Client: I have a nanobody designed against excinuclease ABC subunit C from Bacteroidota.

The target sequence: MPFYVYILRSPSLDRYYIGHTGDDLSQRLRKHNSNHKGFTGKVDDWTIVYTKMYPTKTAAYQAERQIKAWKSRKMIEQLIAGNKEI

The starting design: EVQLVESGGGLVQPGGSLTLSCAASGFTGVAALDAWYRQAPGKKRELVAGILGEGVTYYDDSVKGRFTISRDNAKNSVYLQMNSLRAEDTAVYYCARPSRSPGNPGYLVWGQGTLVTVSS

Folding the sequences together gives this model.
């Protein structure tokens, strides 16, 4: 029953998306790549570039909030590269 | 120069098994994430399996119980053991790893792919 924080990247948009889930990461990614009305539904080239497992939904959500609070592409990229931890 | 090279693809009968390998070179340290994707004819490239640096794995529902991802850090290699293969597993399989390059952080490095054909 693991939970995940995850970061997706779209090369075509040159953008990141941050979320958390208790679902399978593959199912979550498939939903993001479907052509739907949400932020990620504009393109279908999203891939997972970062993830970390947590034992609880609250911990995964707090990690998502922490990453979003940076409001910094550079800090997101440092996290992905392993030069920053959460 | 960082590089991923897949191997082990081929023609196999339904119910058969195949092991794919992905050799990584030019990367430093243990990868935080390695993944396998596949692209069937006429379809989009989709996630099959992934493995985190601490060894936690995740799988697409369609391959759970049949496929196993593993990593050998000493050989800088990632593997996909595929059992009980089905016709719908036919695809080009790609391994992928996020770049740690300062010029392309967050960008996945892809291999060139290896073809798996499951046909009776």
């Amino acid at each position: 029953m693991p939970f995940y924080v995850y970061i997706l990247r779209s090369p075509s948009l040159d953008r990141y998306y941050i979320g958390h889930t208790g679902d399978d990461l593959s199912q979550r990614l498939r939903k993001h790549n479907s052509n739907h009305k949400g932020f990620t539904g504009k393109v279908d080239d999203w891939t997972i570039v970062y993830t970390k497992m947590y034992p609880t939904k609250t911990a995964a959500y707090q990690a998502e909030r922490q990453i979003k609070a940076w409001k910094s592409r550079k800090m997101i990229e440092q996290l992905i590269a392993g030069n920053k931890e959460i | 120069e960082v590089q991923l090279v897949e191997s082990g693809g081929g023609l196999v009968q339904p119910g058969g098994s195949l092991t794919l390998s992905c050799a990584a070179s030019g990367f430093t340290g243990v990868a935080a994430l390695d993944a396998w994707y596949r692209q069937a004819p006429g379809k989009k490239r989709e996630l099959v399996a992934g493995i985190l640096g601490e060894g936690v794995t995740y799988y697409d529902d369609s391959v759970k119980g049949r496929f196993t991802i593993s990593r050998d850090n000493a050989k800088n290699s990632v593997y996909l053991q595929m059992n009980s293969l089905r016709a719908e597993d036919t695809a080009v399989y790609y391994c992928a790893r996020p770049s740690r390059s300062p010029g392309n952080p967050g960008y996945l490095v892809w291999g060139q792919g290896t073809l798996v054909t499951v046909s009776s």

How does it sit?

Consultant: Every structure and effect here is a computed prediction, not a measurement. Numbering is sequential along each chain. The binder's Leu33, Tyr37, Leu52, Pro98 and Leu108 cover a target strand from Thr47 to Thr51. Its framework meets the target helix around Ser26, while CDR3 reaches target Arg9, Glu77 and Ala81. We compare each variant with the template, the best design so far.

Client: If the binder had Ala32Arg and Leu52Phe, would binding suffer?

Consultant: No, it is predicted to hold steady. In CDR1, Ala32 has no stable contact, whereas arginine touches target Gly82 and forms a salt bridge with Glu85. In CDR2, Phe52 keeps target Thr51 and adds Tyr4 and Leu25. Backbone hydrogen bonds to target Ser26 disappear, perhaps offsetting those gains. The template stays.

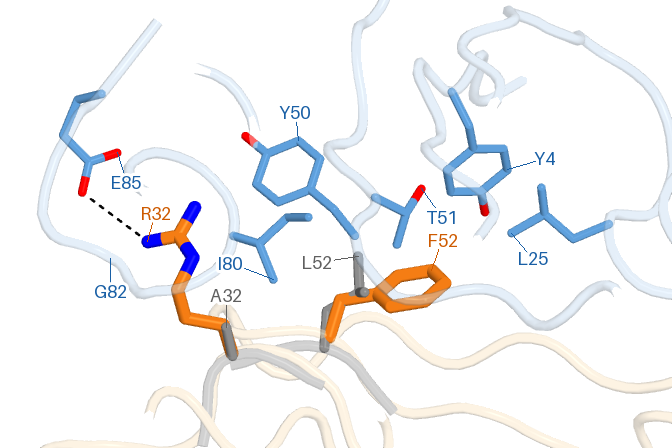
Ala32Arg and Leu52Phe near target Tyr4, Thr51 and Glu85, with old side chains gray, new ones orange and target residues blue. Each close-up shows one of several predicted models, with close polar atoms joined by dashes; only those that persist from model to model count as bonds in the text.

Client: Does the variant with Tyr107Glu and Leu108Pro bind less well?

Consultant: No, about as well in the prediction, so neither is kept. In CDR3, Glu107 trades packing against target Arg9 for a salt bridge and touches Pro11, but approaches the like-charged Asp14. Pro108 largely gives up leucine's hold on target Thr47 and Val49. These changes may cancel.

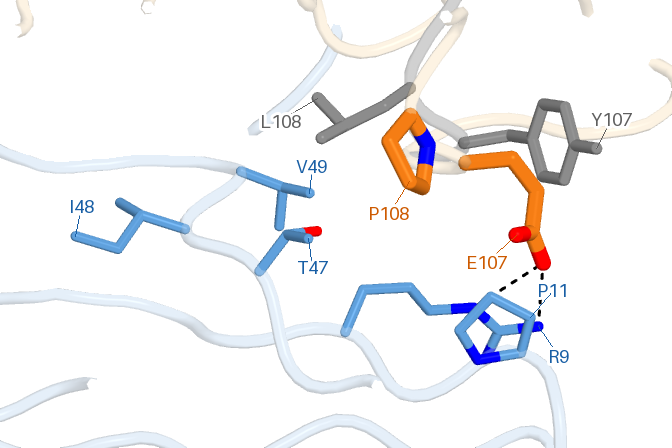
Tyr107Glu and Leu108Pro beside target Arg9, Pro11, Thr47 and Val49.

Client: Describe how the variant with Thr57Ile and Pro98Trp compares.

Consultant: It is predicted to bind far more weakly. In the template, Thr57 grazes target Tyr4 and Pro98 rests on target Val49. The variant has no reliable pose. Tryptophan may be too bulky, but the pair doesn't separate the effects.

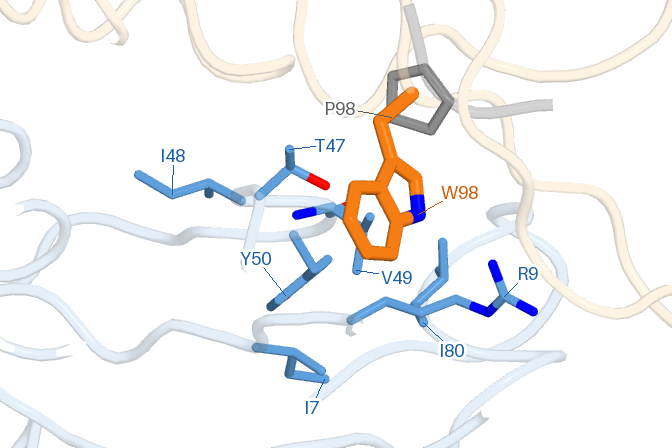
Pro98Trp overlaid on the template's pose, near target Val49 and Ile80.

Client: Are Leu33Trp and Arg100Gln likely to strengthen binding?

Consultant: No, they are expected to weaken it. Leu33 lies against target Ile48, and Arg100 hydrogen-bonds to the backbone of target Ala81. The variant's placement is uncertain, and disturbing either contact could be responsible.

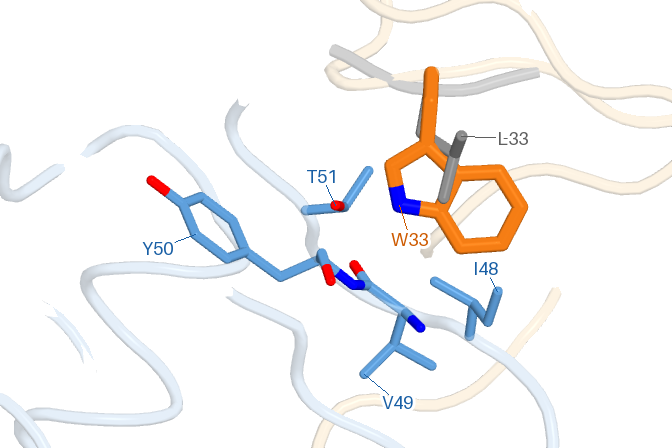
Leu33Trp overlaid on the template's pose, beside target Ile48 through Thr51.

Client: Tell me what Gly106Asp does to affinity.

Consultant: It lowers predicted affinity. This CDR3 glycine only brushes the target, while aspartate meets target Pro11. Its neighbours rearrange their contacts, with binder Pro105 leaving target Glu77 and binder Tyr107 taking it up. Glycine may permit a loop shape that a side chain disturbs.

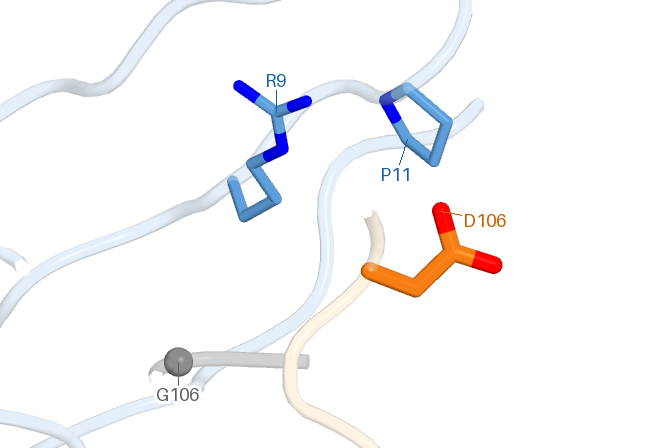
Gly106Asp near target Arg9 and Pro11, with the template overlaid on the variant's pose.

Client: Would Gly106Leu help or hurt?

Consultant: It hurts predicted binding badly. Glycine sits close to target Tyr16, Val49 and Ile80, and with leucine no dependable pose emerges. Since charged and hydrophobic replacements both lose, I infer a need for smallness or flexibility.

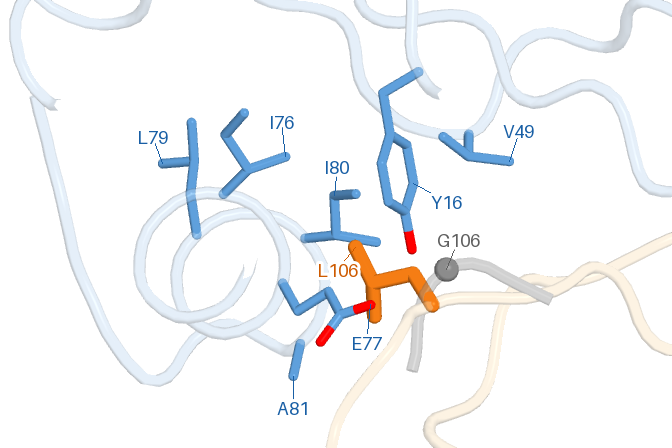
Gly106Leu overlaid on the template's pose, near target Tyr16, Val49 and Ile80.

Client: With Thr57His and Pro105Tyr, would binding suffer?

Consultant: Yes, severely, according to the prediction. Thr57 makes little contact, but Pro105 leans on target Glu77, and its backbone hydrogen-bonds to target Tyr16. The variant cannot be placed reliably, so contacts don't reveal which mutation matters.

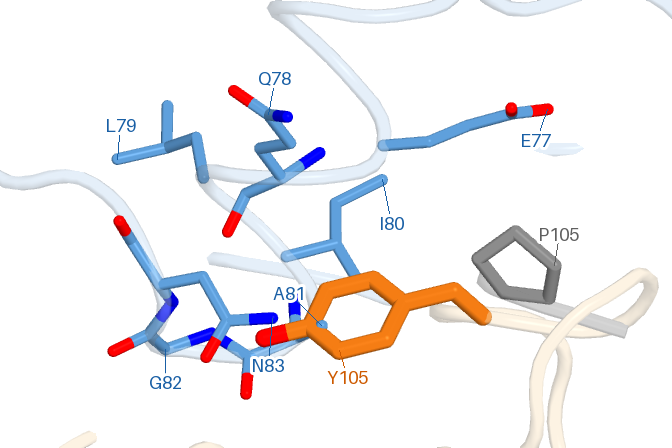
Pro105Tyr overlaid on the template's pose, beside target Glu77 through Asn83.

Client: Does the variant with Gly53Arg and Tyr58Phe bind less well?

Consultant: No, it is predicted to bind far better and becomes the template. In CDR2, Gly53 has no steady partner, whereas arginine forms a salt bridge with target Glu85. Phe58, lacking tyrosine's hydroxyl, keeps target Leu25 and adds Thr51. Elsewhere, binder Glu46 pairs with target Arg30, while a salt bridge to target Asp24 and backbone hydrogen bonds to Ser26 are lost. Charge pairing and nonpolar packing could both contribute.

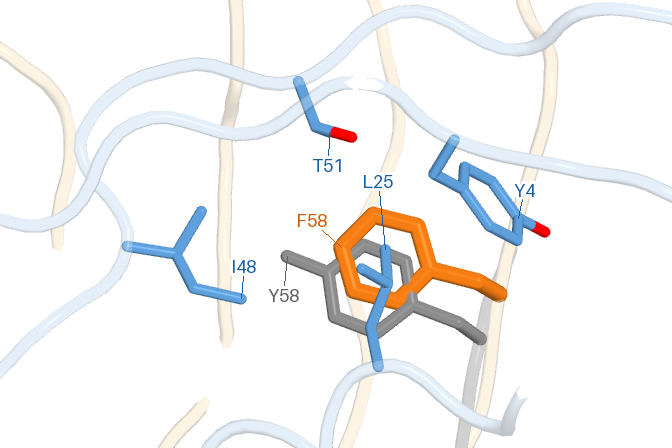
Tyr58Phe among target Tyr4, Leu25, Ile48 and Thr51.

Client: How does a variant with Phe58Val and Pro105Tyr compare with that template?

Consultant: Its modelled binding is far weaker, with no trustworthy pose. Valine may be too short to span target Leu25 and Thr51 as Phe58 does. Tyrosine again replaces the proline against target Glu77, which makes it suspect, though not in isolation.

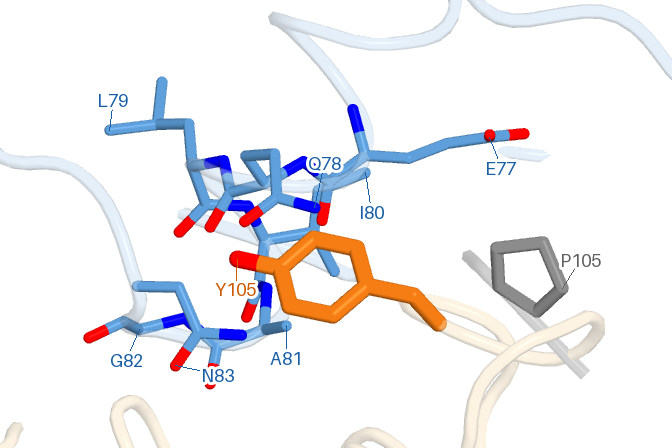
Pro105Tyr overlaid on the template's pose, near target Glu77, Ile80 and Ala81.

Client: Is Leu108Met likely to strengthen binding?

Consultant: No, predicted binding weakens. Leucine covers target Thr47 and Val49, while methionine keeps only Thr47. Despite some gains elsewhere, binder Tyr37 loses its hydrogen bond to target Ile48, and binder Arg53 its salt bridge. Branched leucine may seat better on this strand.

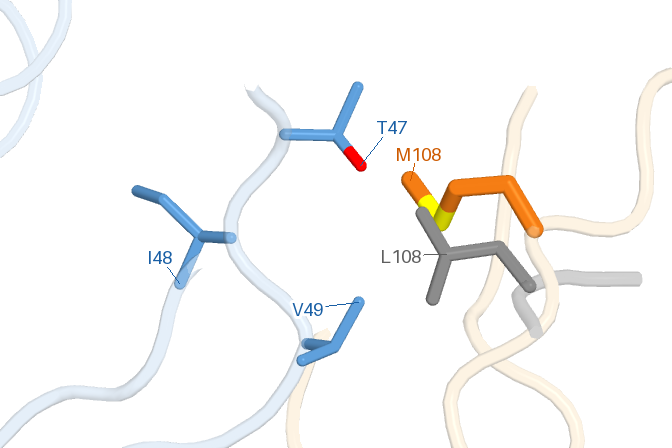
Leu108Met beside target Thr47, Ile48 and Val49.

Client: What does Leu33Asp do to affinity?

Consultant: It sharply lowers computed affinity and leaves the pose unresolved. Leucine makes a hydrophobic contact with target Ile48. Burying a carboxylate there would probably cost its surrounding water with little in return.

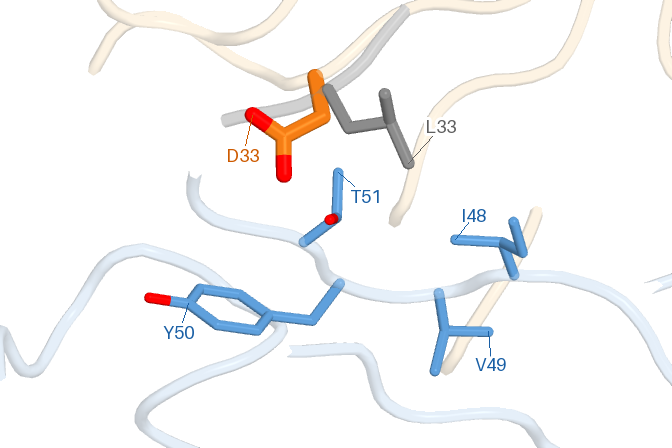
Leu33Asp overlaid on the template's pose, near target Ile48 and Val49.

Client: Would Pro105Leu help or hurt?

Consultant: It helps predicted binding and joins the template. Both residues lie against target Glu77, so the contacts don't explain the gain. Leucine might fit that helix surface better or relax the loop.

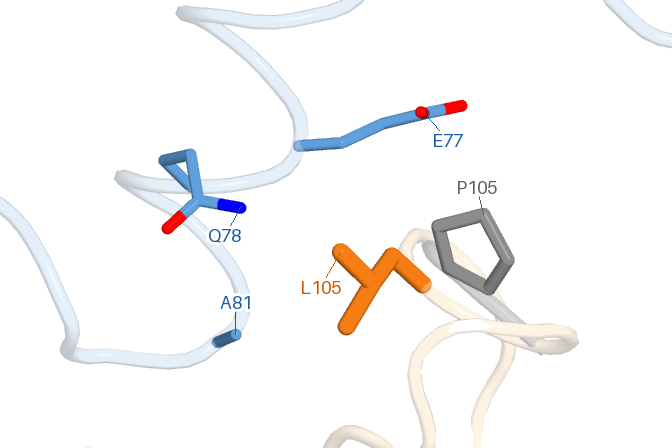
Pro105Leu beside target Glu77, Gln78 and Ala81.

Client: If Arg53His were made, would binding suffer?

Consultant: Yes, it is expected to. Histidine loses the salt bridge to target Glu85 and finds no stable replacement, while binder Phe58 leaves target Thr51. Being shorter and mostly neutral, histidine probably lacks the reach and charge this site favors.

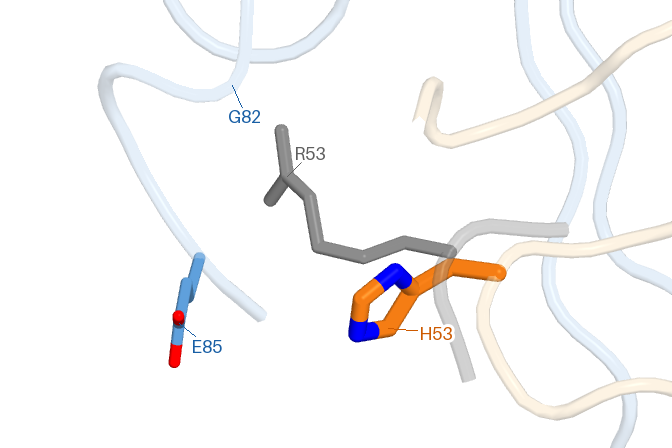
Arg53His near target Gly82 and Glu85.

Client: Does the variant with Leu33Phe and Leu52Tyr bind less well?

Consultant: Yes, far less well in the prediction. The leucines rest on target Ile48 and Thr51, respectively, and the aromatic pair yields no convincing pose. Either ring, or both, may crowd the strand.

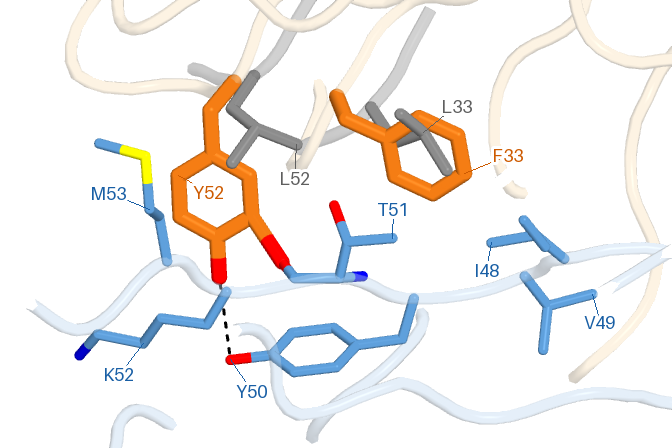
Leu33Phe and Leu52Tyr along target Ile48 through Met53.

Client: Describe how Pro98Trp alone compares with the template.

Consultant: Predicted binding is far weaker, with no settled placement. In this template Pro98 nestles against target Ile80. Here tryptophan alone causes the loss, plausibly through its bulk or by removing proline's constraint on CDR3.

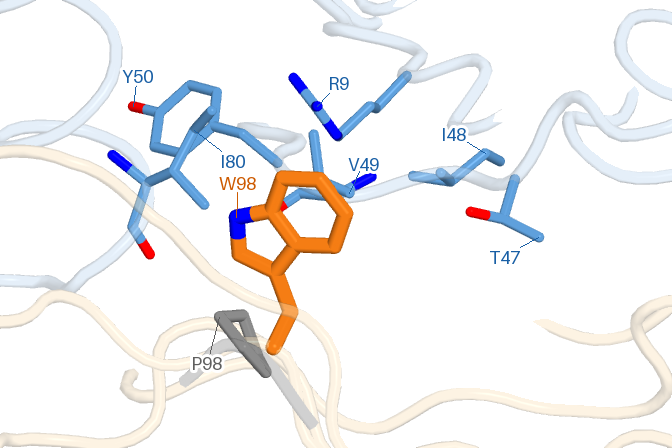
Pro98Trp overlaid on the template's pose, near target Arg9, Val49 and Ile80.

Client: Are Leu52Asn and Tyr107Arg likely to strengthen binding?

Consultant: Yes, predicted binding improves, and both enter the template. Asn52 keeps leucine's contact with target Thr51 and adds a hydrogen bond to its backbone. Binder Leu33 gains target Val49, and binder Phe58 shifts from target Thr51 to Ile48. Arg107 still lies against target Arg9, but loses tyrosine's hydrogen bond and brings like charges together. Asparagine's chemistry looks more favorable, yet neither mutation can be credited alone.

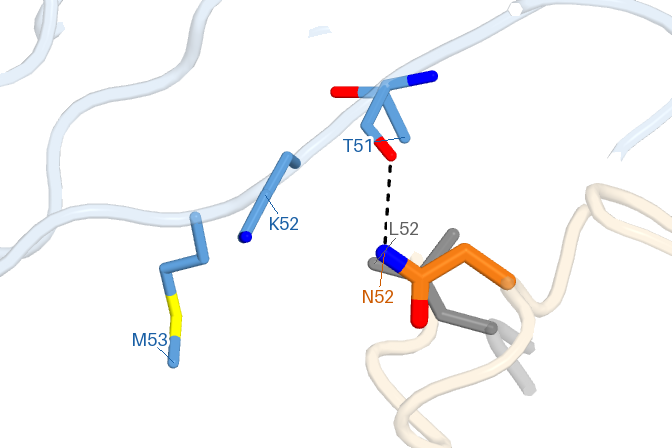
Leu52Asn beside target Thr51, Lys52 and Met53.

Client: Tell me what Phe58Arg and Ser99Ile do to affinity.

Consultant: They greatly lower predicted affinity. Phe58 sits against target Leu25 and Ile48, while Ser99 in CDR3 only skims target Ala81. A charge probably suits that hydrophobic patch poorly, but no reliable pose emerges, and isoleucine may contribute.

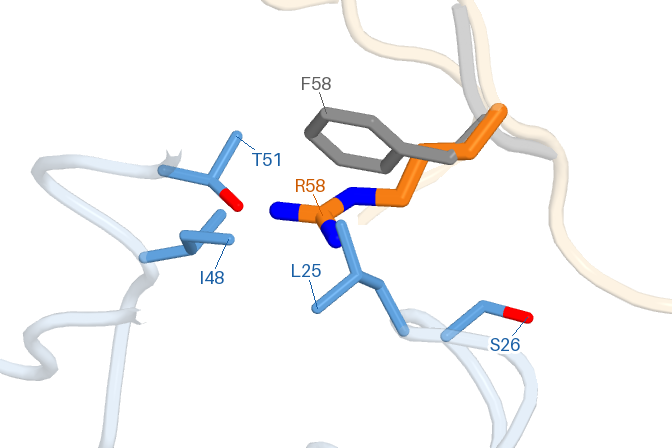
Phe58Arg overlaid on the template's pose, near target Leu25 and Ile48.

Client: Which design ranks highest overall?

Consultant: The one carrying Leu52Asn, Gly53Arg, Tyr58Phe, Pro105Leu and Tyr107Arg. It is predicted to bind far better than the start, with a confidently modelled interface.

Its sequence: EVQLVESGGGLVQPGGSLTLSCAASGFTGVAALDAWYRQAPGKKRELVAGINREGVTFYDDSVKGRFTISRDNAKNSVYLQMNSLRAEDTAVYYCARPSRSPGNLGRLVWGQGTLVTVSS

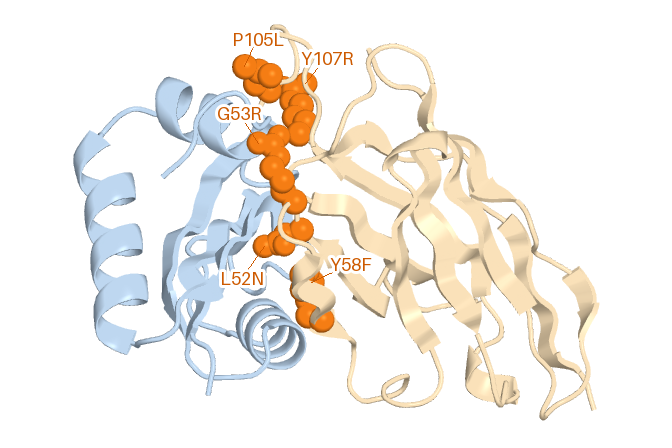
The final complex, with the target pale blue, the binder pale orange and side chains that differ from the start as orange spheres.

Client: What does this target want from a binder?

Consultant: The predictions favor hydrophobic cover over target Thr47 to Val49 and Leu25, supplied by binder Leu33, Tyr37, Phe58 and Leu108, with Tyr37 and Asn52 hydrogen-bonding to the strand's backbone. Around that core they favor a long, positive side chain at binder position 53 for target Glu85, while framework salt bridges reach target Asp24, Arg30 and Asp44. In CDR3 they prefer proline at 98, leucine at 105 and glycine at 106.

On the binder, they disfavor aspartate at 33, histidine at 53, tryptophan at 98, added bulk at 106 and methionine at 108. Aromatics at 33, tyrosine at 105 and valine or arginine at 58 also look risky, though that evidence comes only from paired mutations.